The target is a MoaD/ThiS family protein from an unclassified Phenylobacterium, or possibly one domain of it.

Target sequence: MTSDSVDLAEPPRARAGAIARVLFFGRLADLFGRSMSVIIPAEGCAVSDLRIRIAATVEGGAEALGQPGVRVAVDQLMACGDPWVSPGQDVAFLPAFSGG

The starting binder is an antibody Fv: VH: QVQLQQPGAELVKPGASVKLSCKASGYNFGWDYNHWVKQRPGHGLEWIGEIFDYLGIINYNEKIQKKATLTADKSSSTAFMQLSSLTSEDSAVYYCAREPAVGQNVVWGAGTTVTVSS VL: DILLTQSPAILSVSPGERVSFSCRASQSVRNNLHWYQQRTNGSPRLLIKYASESASGIPSRFSGSGSGTDFTLSINSVESEDIANYYCQQDRTTPLTFGSGTKLEIK

In silico complex, binder last:
């Protein structure tokens, strides 16, 4: 209760977004491009939130990123679960292994 | 200090092969793209291909991938490009470049001048 | 392949003048468009990444703008050390492609 009630200032002009850099490989790169800069909260966000932001940029993005076996790495470490992404980190999405 | 070291020149005969090296220092080699770029005298820049060694990913420009084979050796922090069946059209400066995944500047080698001459 | 068309091929200006370089992509590259400087006998030097972000250590007189298919590199007060060829480069898709370049000359 205490901390979240004091963060109600919302003027967009007063707050600069932070950037996460995202790399895409394989067929994900065909859809999203090889990389993109994604605006995220100054405190960062979970990878799951980042997926939502990315998915909105391209038709079919949610389906592509939601495929079973799509893997994620944050700052060179293959991740388990839903890791936190801080501004300035890079995030890599690797497609499901398709037998290729 | 990130640096990429390339030999200055290679003189080769038509039909031969050459293996160009790009030795990295000042960073942990492998979690990055290492690119190769060709520049013929009086021409612009042409992307040859890239290798992301940690992930085992290699992409070639389809127009020239039959000439080039990209490899990397993590233990020596060196990327390699072998060019085969050389002709005079392959005389050029060949640059390697490191594209970091983290927001650092792209770093370029000084280039290797390959001269294919009979 | 995404074609990058740069115009003009040659810009000839006096020191202190503002100059702009144009790059047009044959299809949208969003903001995956980068600008390089190459001096005679030098390696390419990254100036601007992602259309408008200054690379580390680049003088503030260099700036970039645009998105999608139309991009501009600007130098707000040209210096003699800026004599070079300037290239745009896209990495939205493979193969990565460069524009044909614009040569900057000082009168």
């Amino acid at each position: 209760m205490t901390s979240d009630s004091v963060d109600l200032a919302e003027p967009p002009r007063a707050r600069a977004g932070a950037i996460a850099r995202v790399l895409f490989f394989g067929r994900l790169a065909d859809l999203f491009g090889r990389s993109m800069s994604v605006i995220i909260p100054a405190e960062g966000c979970a990878v799951s939130d980042l997926r939502i932001r990315i998915a909105a940029t391209v038709e079919g993005g949610a389906e592509a990123l939601g495929q079973p076996g799509v893997r994620v790495a944050v700052d060179q470490l293959m991740a388990c679960g839903d890791p936190w992404v801080s501004p300035g980190q890079d995030v890599a999405f690797l497609p499901a292994f398709s037998g290729g | 200090q990130v640096q990429l070291q390339q030999p200055g020149a290679e003189l080769v005969k038509p039909g031969a092969s050459v293996k160009l090296s790009c030795k990295a220092s000042g960073y942990n080699f492998g979690w990055d793209y290492n690119h190769w770029v060709k520049q013929r005298p009086g021409h612009g820049l042409e992307w040859i291909g890239e290798i992301f060694d940690y992930l085992g990913i290699i992409n070639y420009n389809e127009k020239i991938q039959k000439k080039a084979t990209l490899t990397a050796d993590k233990s020596s922090s060196t990327a390699f490009m072998q060019l085969s069946s050389l002709t005079s059209e392959d005389s050029a400066v060949y640059y390697c470049a490191r594209e970091p995944a983290v927001g650092q500047n792209v770093v370029w080698g000084a280039g290797t001048t390959v001269t294919v001459s009979s | 392949d995404i074609l990058l068309t740069q115009s003009p091929a040659i810009l000839s200006v006096s020191p202190g003048e503002r100059v702009s370089f144009s790059c047009r992509a044959s299809q949208s590259v969003r903001n995956n468009l980068h600008w390089y400087q190459q001096r005679t006998n030098g390696s390419p030097r990254l100036l601007i990444k992602y259309a408008s972000e200054s690379a580390s250590g680049i003088p503030s007189r260099f700036s970039g703008s645009g998105s999608g298919t139309d991009f501009t590199l600007s130098i707000n007060s040209v210096e003699s050390e800026d004599i070079a060829n300037y290239y745009c480069q896209q990495d939205r898709t493979t193969p990565l492609t460069f524009g044909s370049g614009t040569k900057l000359e000082i009168k």

The site spans strands bearing R21, L23, F25, D90 and L94, and loops bearing R34 and Q76. Binder residues are marked HC (heavy chain) or LC (light chain), unmarked residues are the target's, and numbering is sequential along each chain. Every structure and change in binding here is predicted, not measured.

Problem: What does HC F52V + HC L55M + HC I57R do? All three original CDR-H2 residues touch F25, and HC L55 also reaches L94.

Solution: Predicted affinity decreases, and the starting design remains the running best. No reliable pose emerges. Shrinking a ring and adding charge may spoil a hydrophobic patch.

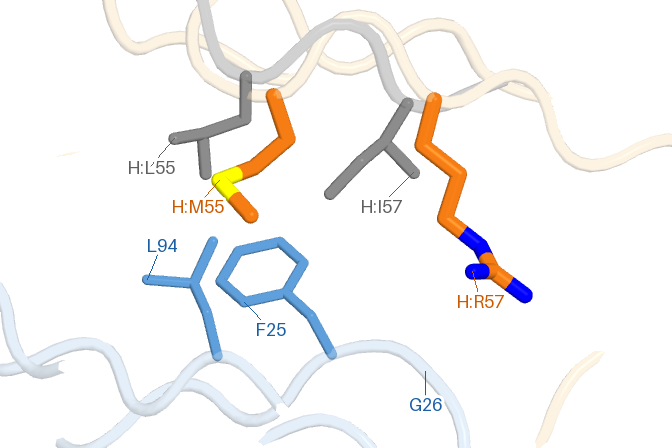
HC L55M + HC I57R overlaid on the earlier pose near F25 and L94, with old side chains gray, new ones orange and target residues blue. Dashes in these pictures mark polar contacts in a single prediction; the description keeps to bonds found in a majority of the models.

Problem: How does HC Y33K + LC Y50R fare? HC Y33 lies against R34, while LC Y50 hydrogen-bonds to S35.

Solution: The variant is predicted to bind more weakly and is dropped. Its placement is uncertain, but two new positive charges plausibly clash with this arginine-bearing site.

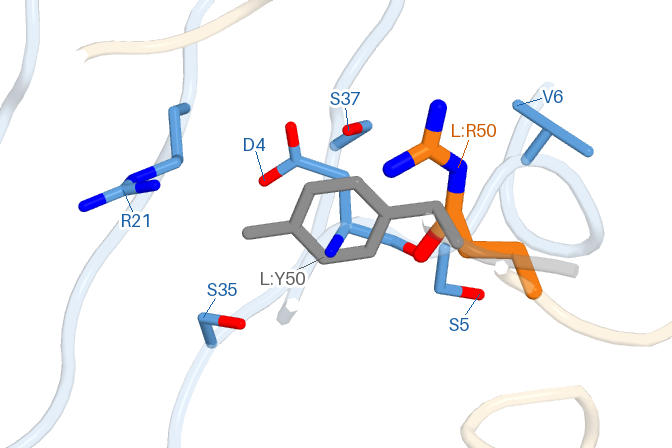
LC Y50R near R21 and S35.

Problem: What about HC L55F alone? The leucine contacts F25 and L94.

Solution: Predicted affinity increases, making this the running best. Phenylalanine keeps both partners and probably covers them more fully, although hydrogen bonds to D90 and S35 disappear elsewhere.

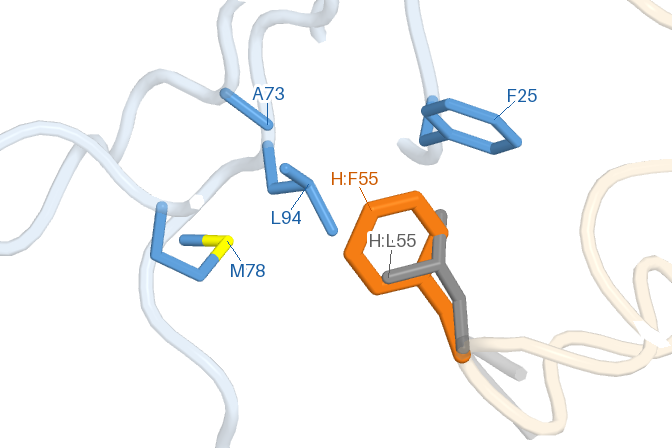
HC L55F with F25, A73, M78 and L94.

Problem: What happens with HC E99V + LC T94S + LC L96F? HC E99 forms a salt bridge with R34, which both LC residues also touch.

Solution: The predicted effect is negative, so the variant is discarded. Without a dependable pose, the lost charge pair is only a suspect.

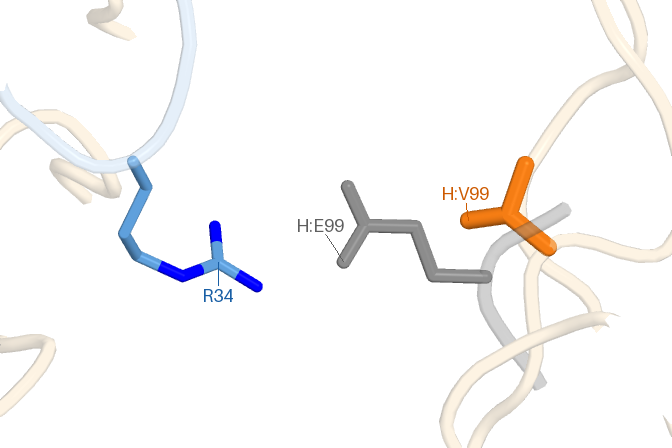
HC E99V overlaid on the earlier pose beside R34.

Problem: Does HC N28T matter? This CDR-H1 asparagine has no lasting contact with the target.

Solution: Predicted affinity is essentially unchanged, and the running best stands. Threonine makes no steady contact either, which likely explains the tie, though LC Y50 and LC E53 gain contacts with R21.

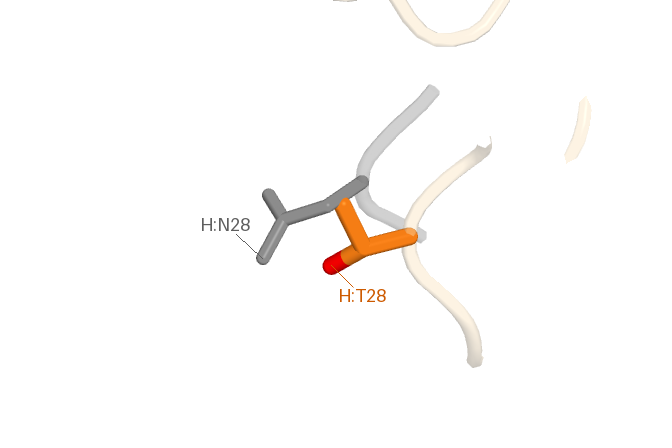
HC N28T, with no target residue close enough to draw.

Problem: What does LC D91I do? In the running best, this CDR-L3 aspartate forms a salt bridge with R34.

Solution: It comes out ahead in the prediction and is carried forward. Isoleucine hydrogen-bonds to R34 through its backbone, while LC N32 regains a bond to S35 and LC Y50 meets R21. With HC E50 and HC E99 also available to R34, a third acid may not repay the cost of burial.

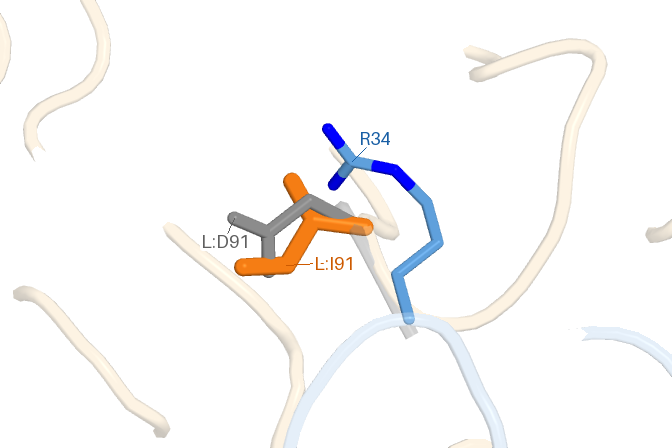
LC D91I beside R34.

Problem: How about HC W31Y + HC F52V? The CDR-H1 tryptophan touches Q76, D90 and A92 and hydrogen-bonds to D90; HC F52 contacts L23 and F25.

Solution: Predicted affinity decreases sharply, and neither mutation is kept. The complex cannot be modelled with confidence, but both smaller side chains could leave gaps.

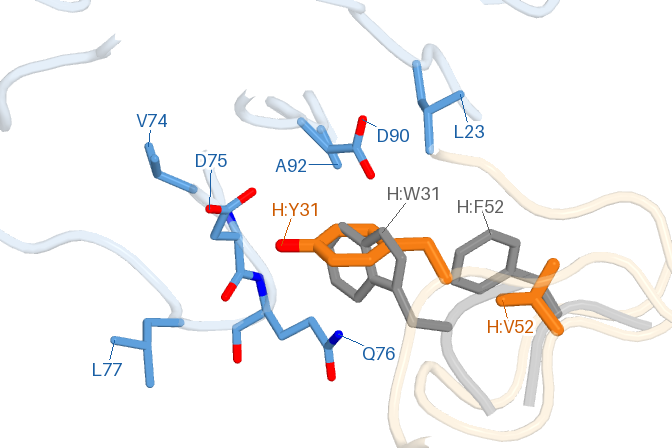
HC W31Y + HC F52V overlaid on the earlier pose near L23, Q76, D90 and A92.

Problem: What follows from HC F55M + LC L96N? HC F55 now covers F25, M78, A92 and L94, and LC L96 flanks R34.

Solution: The variant falls far behind in the prediction and is set aside. Its pose is unresolved; giving up either the ring or the nonpolar leucine could be responsible.

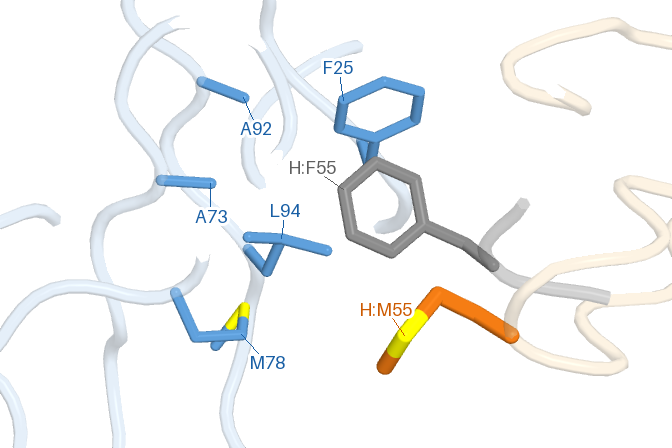
HC F55M among F25, M78, A92 and L94.

Problem: What does HC W31E do? It replaces the tryptophan resting on Q76, D90 and A92.

Solution: The predicted effect is strongly negative, leaving the running best in place. Glutamate only grazes Q76, the binder shifts, and HC F52 loses L23. An acid cannot replace the ring's hydrogen bond to D90 and probably repels that residue.

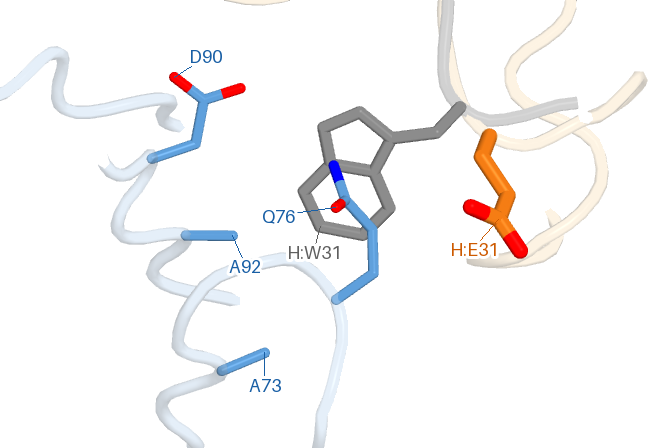
HC W31E near Q76, D90 and A92.

Problem: How does HC Y33D + HC F52V + LC R92S perform? HC Y33 touches F25 and R34, HC F52 touches L23 and F25, and LC R92 meets G33 and bonds backbone to backbone with R34.

Solution: It is predicted to bind far more weakly and is dropped. No trustworthy pose is found, though removing two rings around F25 is a plausible cause.

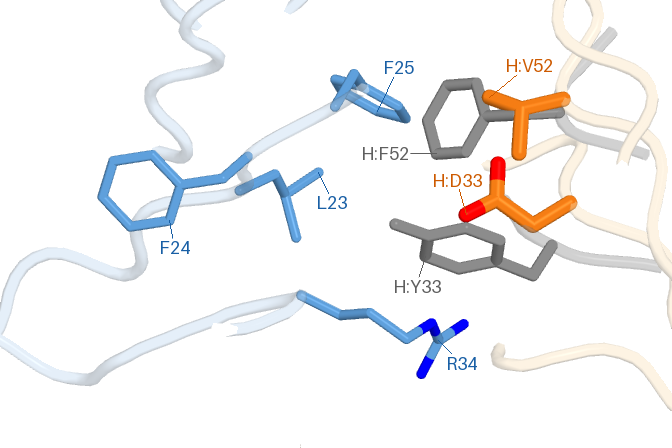
HC Y33D + HC F52V overlaid on the earlier pose near L23, F25 and R34.

Problem: What about HC E99Q, at the CDR-H3 glutamate paired with R34?

Solution: Predicted affinity decreases, so glutamate stays. Glutamine holds no steady contact, and light-chain contacts with S35 and R21 vanish, although LC R92 gains a bond to the D30 backbone. The two side chains are similar in size, suggesting that the charge matters.

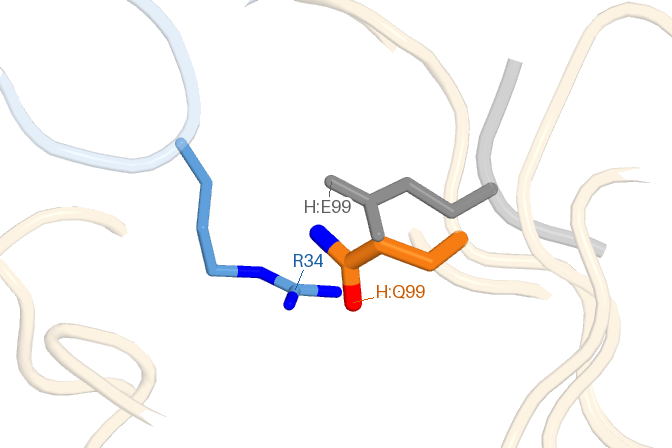
HC E99Q beside R34.

Problem: What comes of HC W31K + HC F52V + LC R30I? HC W31 contacts Q76, D90 and A92, HC F52 contacts L23 and F25, and LC R30 hydrogen-bonds to the F32 backbone.

Solution: The variant lands far behind in the prediction and is discarded. The binder's position is unclear, so blame cannot be divided among two lost rings and a lost hydrogen-bond donor.

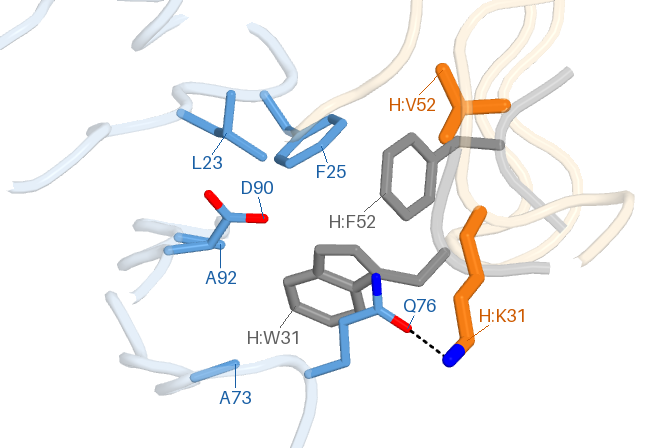
HC W31K + HC F52V near L23, F25, Q76 and D90.

Problem: How does HC W31M + HC I57V + LC R92Y fare? HC W31 meets Q76, D90 and A92, HC I57 meets F25, and LC R92 meets G33 and R34.

Solution: Predicted affinity decreases steeply, and the running best holds. The pose moves, and methionine retains only Q76. Valine keeps F25, while tyrosine preserves the old contacts and adds F32, so suspicion falls on the missing tryptophan.

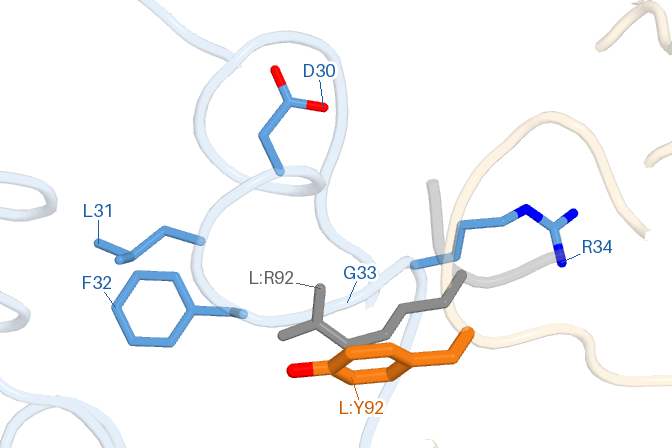
LC R92Y beside F32, G33 and R34.

Problem: What does HC W31M do alone to the position facing Q76, D90 and A92?

Solution: It is predicted to bind much more weakly and is not kept. Methionine reaches D75, Q76 and D90 but loses A92 and the hydrogen bond. A flexible hydrophobic chain apparently cannot stand in for a flat ring with an NH donor.

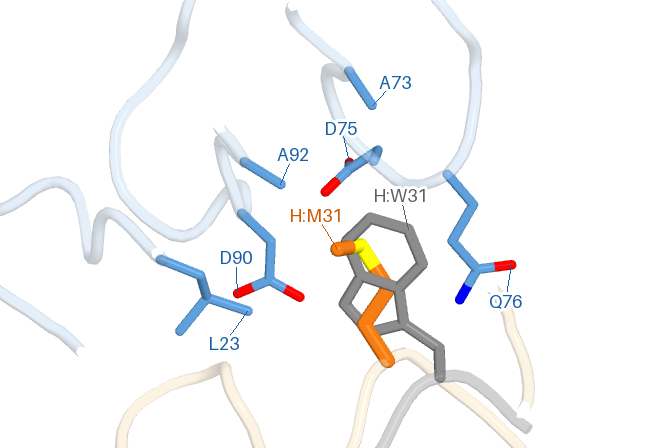
HC W31M near D75, Q76, D90 and A92.

Problem: What happens with HC A101I + HC V102R in CDR-H3? The alanine only brushes R21, L23 and D90, and the valine rests against D90.

Solution: The predicted effect is positive, giving a new running best. Isoleucine settles against L23, while arginine forms a salt bridge with D90 and a hydrogen bond to the G88 backbone. Either or both may outweigh the contacts lost elsewhere with A92 and S35.

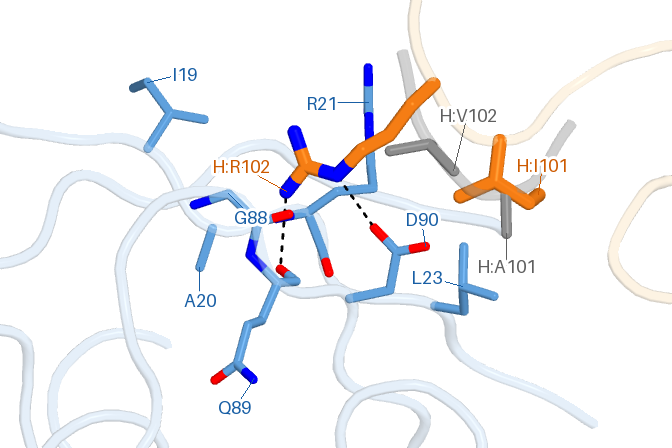
HC A101I + HC V102R near L23, G88 and D90.

Problem: How about HC D53A + HC Q104P + LC R92H? Neither HC residue steadily touches the target; LC R92 contacts G33 and hydrogen-bonds to the L31 and R34 backbones.

Solution: This variant is predicted to bind more tightly and becomes the running best. Histidine keeps only the R34 bond, and alanine and proline make no lasting contact. Elsewhere HC I101 gains R21, while HC R102 lies less closely against D90. These contacts do not explain the gain, though proline might stiffen CDR-H3.

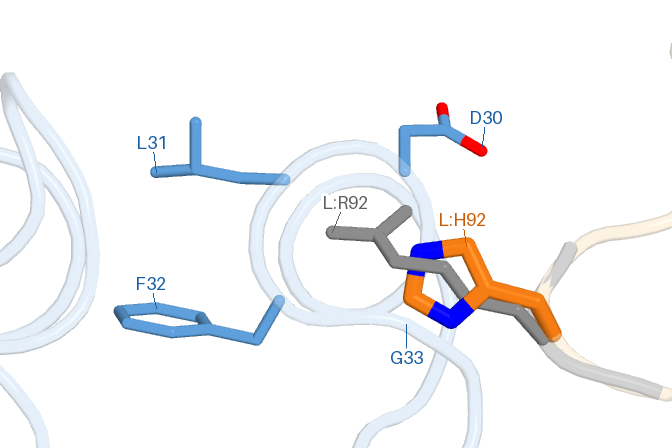
LC R92H near L31, F32 and G33.

Problem: What does HC Y33I do? The tyrosine spans F25 and R34.

Solution: Predicted affinity decreases greatly, so tyrosine stays. Isoleucine touches only F25, the pose shifts, and HC W31 slides from L23 and D90 toward A73, M78 and L94. The ring probably holds the interface in register by reaching both partners.

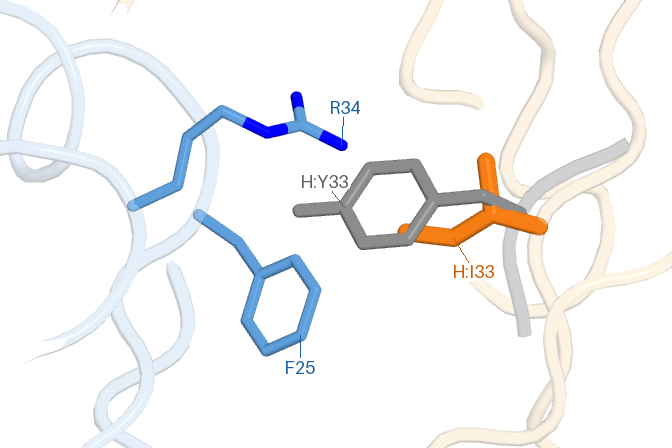
HC Y33I near F25 and R34, with the old binder overlaid on the new pose.

Problem: How does HC W31E fare in this background? The tryptophan now touches L23, Q76 and D90, still hydrogen-bonding to D90.

Solution: It comes out far behind in the prediction and is dropped. Glutamate merely skims Q76, and despite new contacts with Q76 and G33, HC F52 loses L23 and HC I101 loses R21. Lost bulk and repulsion from D90 remain the likely causes.

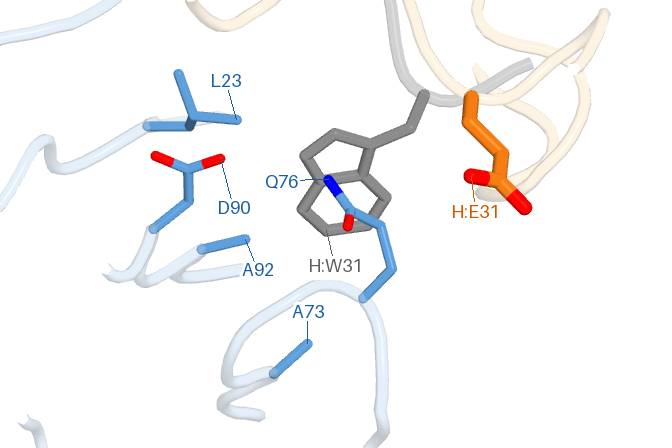
HC W31E near L23, Q76 and D90.

The best design overall carries HC D53A + HC L55F + HC A101I + HC V102R + HC Q104P + LC D91I + LC R92H. It is predicted to bind far more tightly than the start, with a confidently modelled interface.

Final sequence: VH: QVQLQQPGAELVKPGASVKLSCKASGYNFGWDYNHWVKQRPGHGLEWIGEIFAYFGIINYNEKIQKKATLTADKSSSTAFMQLSSLTSEDSAVYYCAREPIRGPNVVWGAGTTVTVSS VL: DILLTQSPAILSVSPGERVSFSCRASQSVRNNLHWYQQRTNGSPRLLIKYASESASGIPSRFSGSGSGTDFTLSINSVESEDIANYYCQQIHTTPLTFGSGTKLEIK

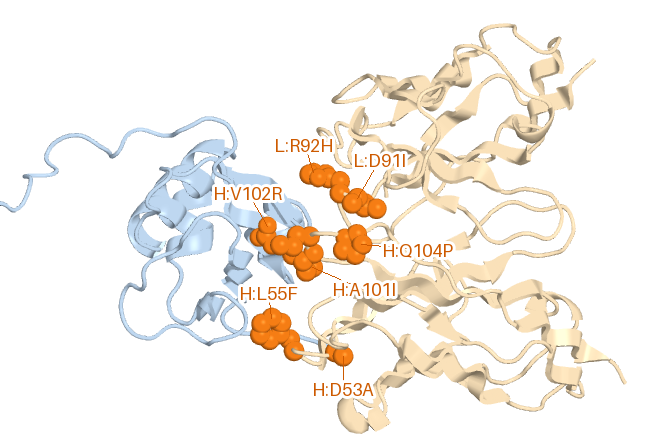
The final complex, with the target pale blue, the binder pale orange and side chains that differ from the start as orange spheres.

The predictions favor aromatic cover for the target's hydrophobic strands: HC W31 reaching L23 and bonding to D90, HC Y33 spanning F25 and R34, and HC F55 over F25 and L94. HC F52 joins them, though it is only ever replaced alongside other mutations. R34 is best served by acids at HC E50 and HC E99, with nonpolar LC I91 and LC L96 nearby and backbone bonds from CDR-L3. In CDR-H3, the favored pair is a hydrophobic HC I101 against L23 and a positive HC R102 at D90.

What the predictions disfavor is replacing the CDR-H1 rings with smaller side chains, putting an acid at HC position 31 opposite D90, or neutralizing HC E99.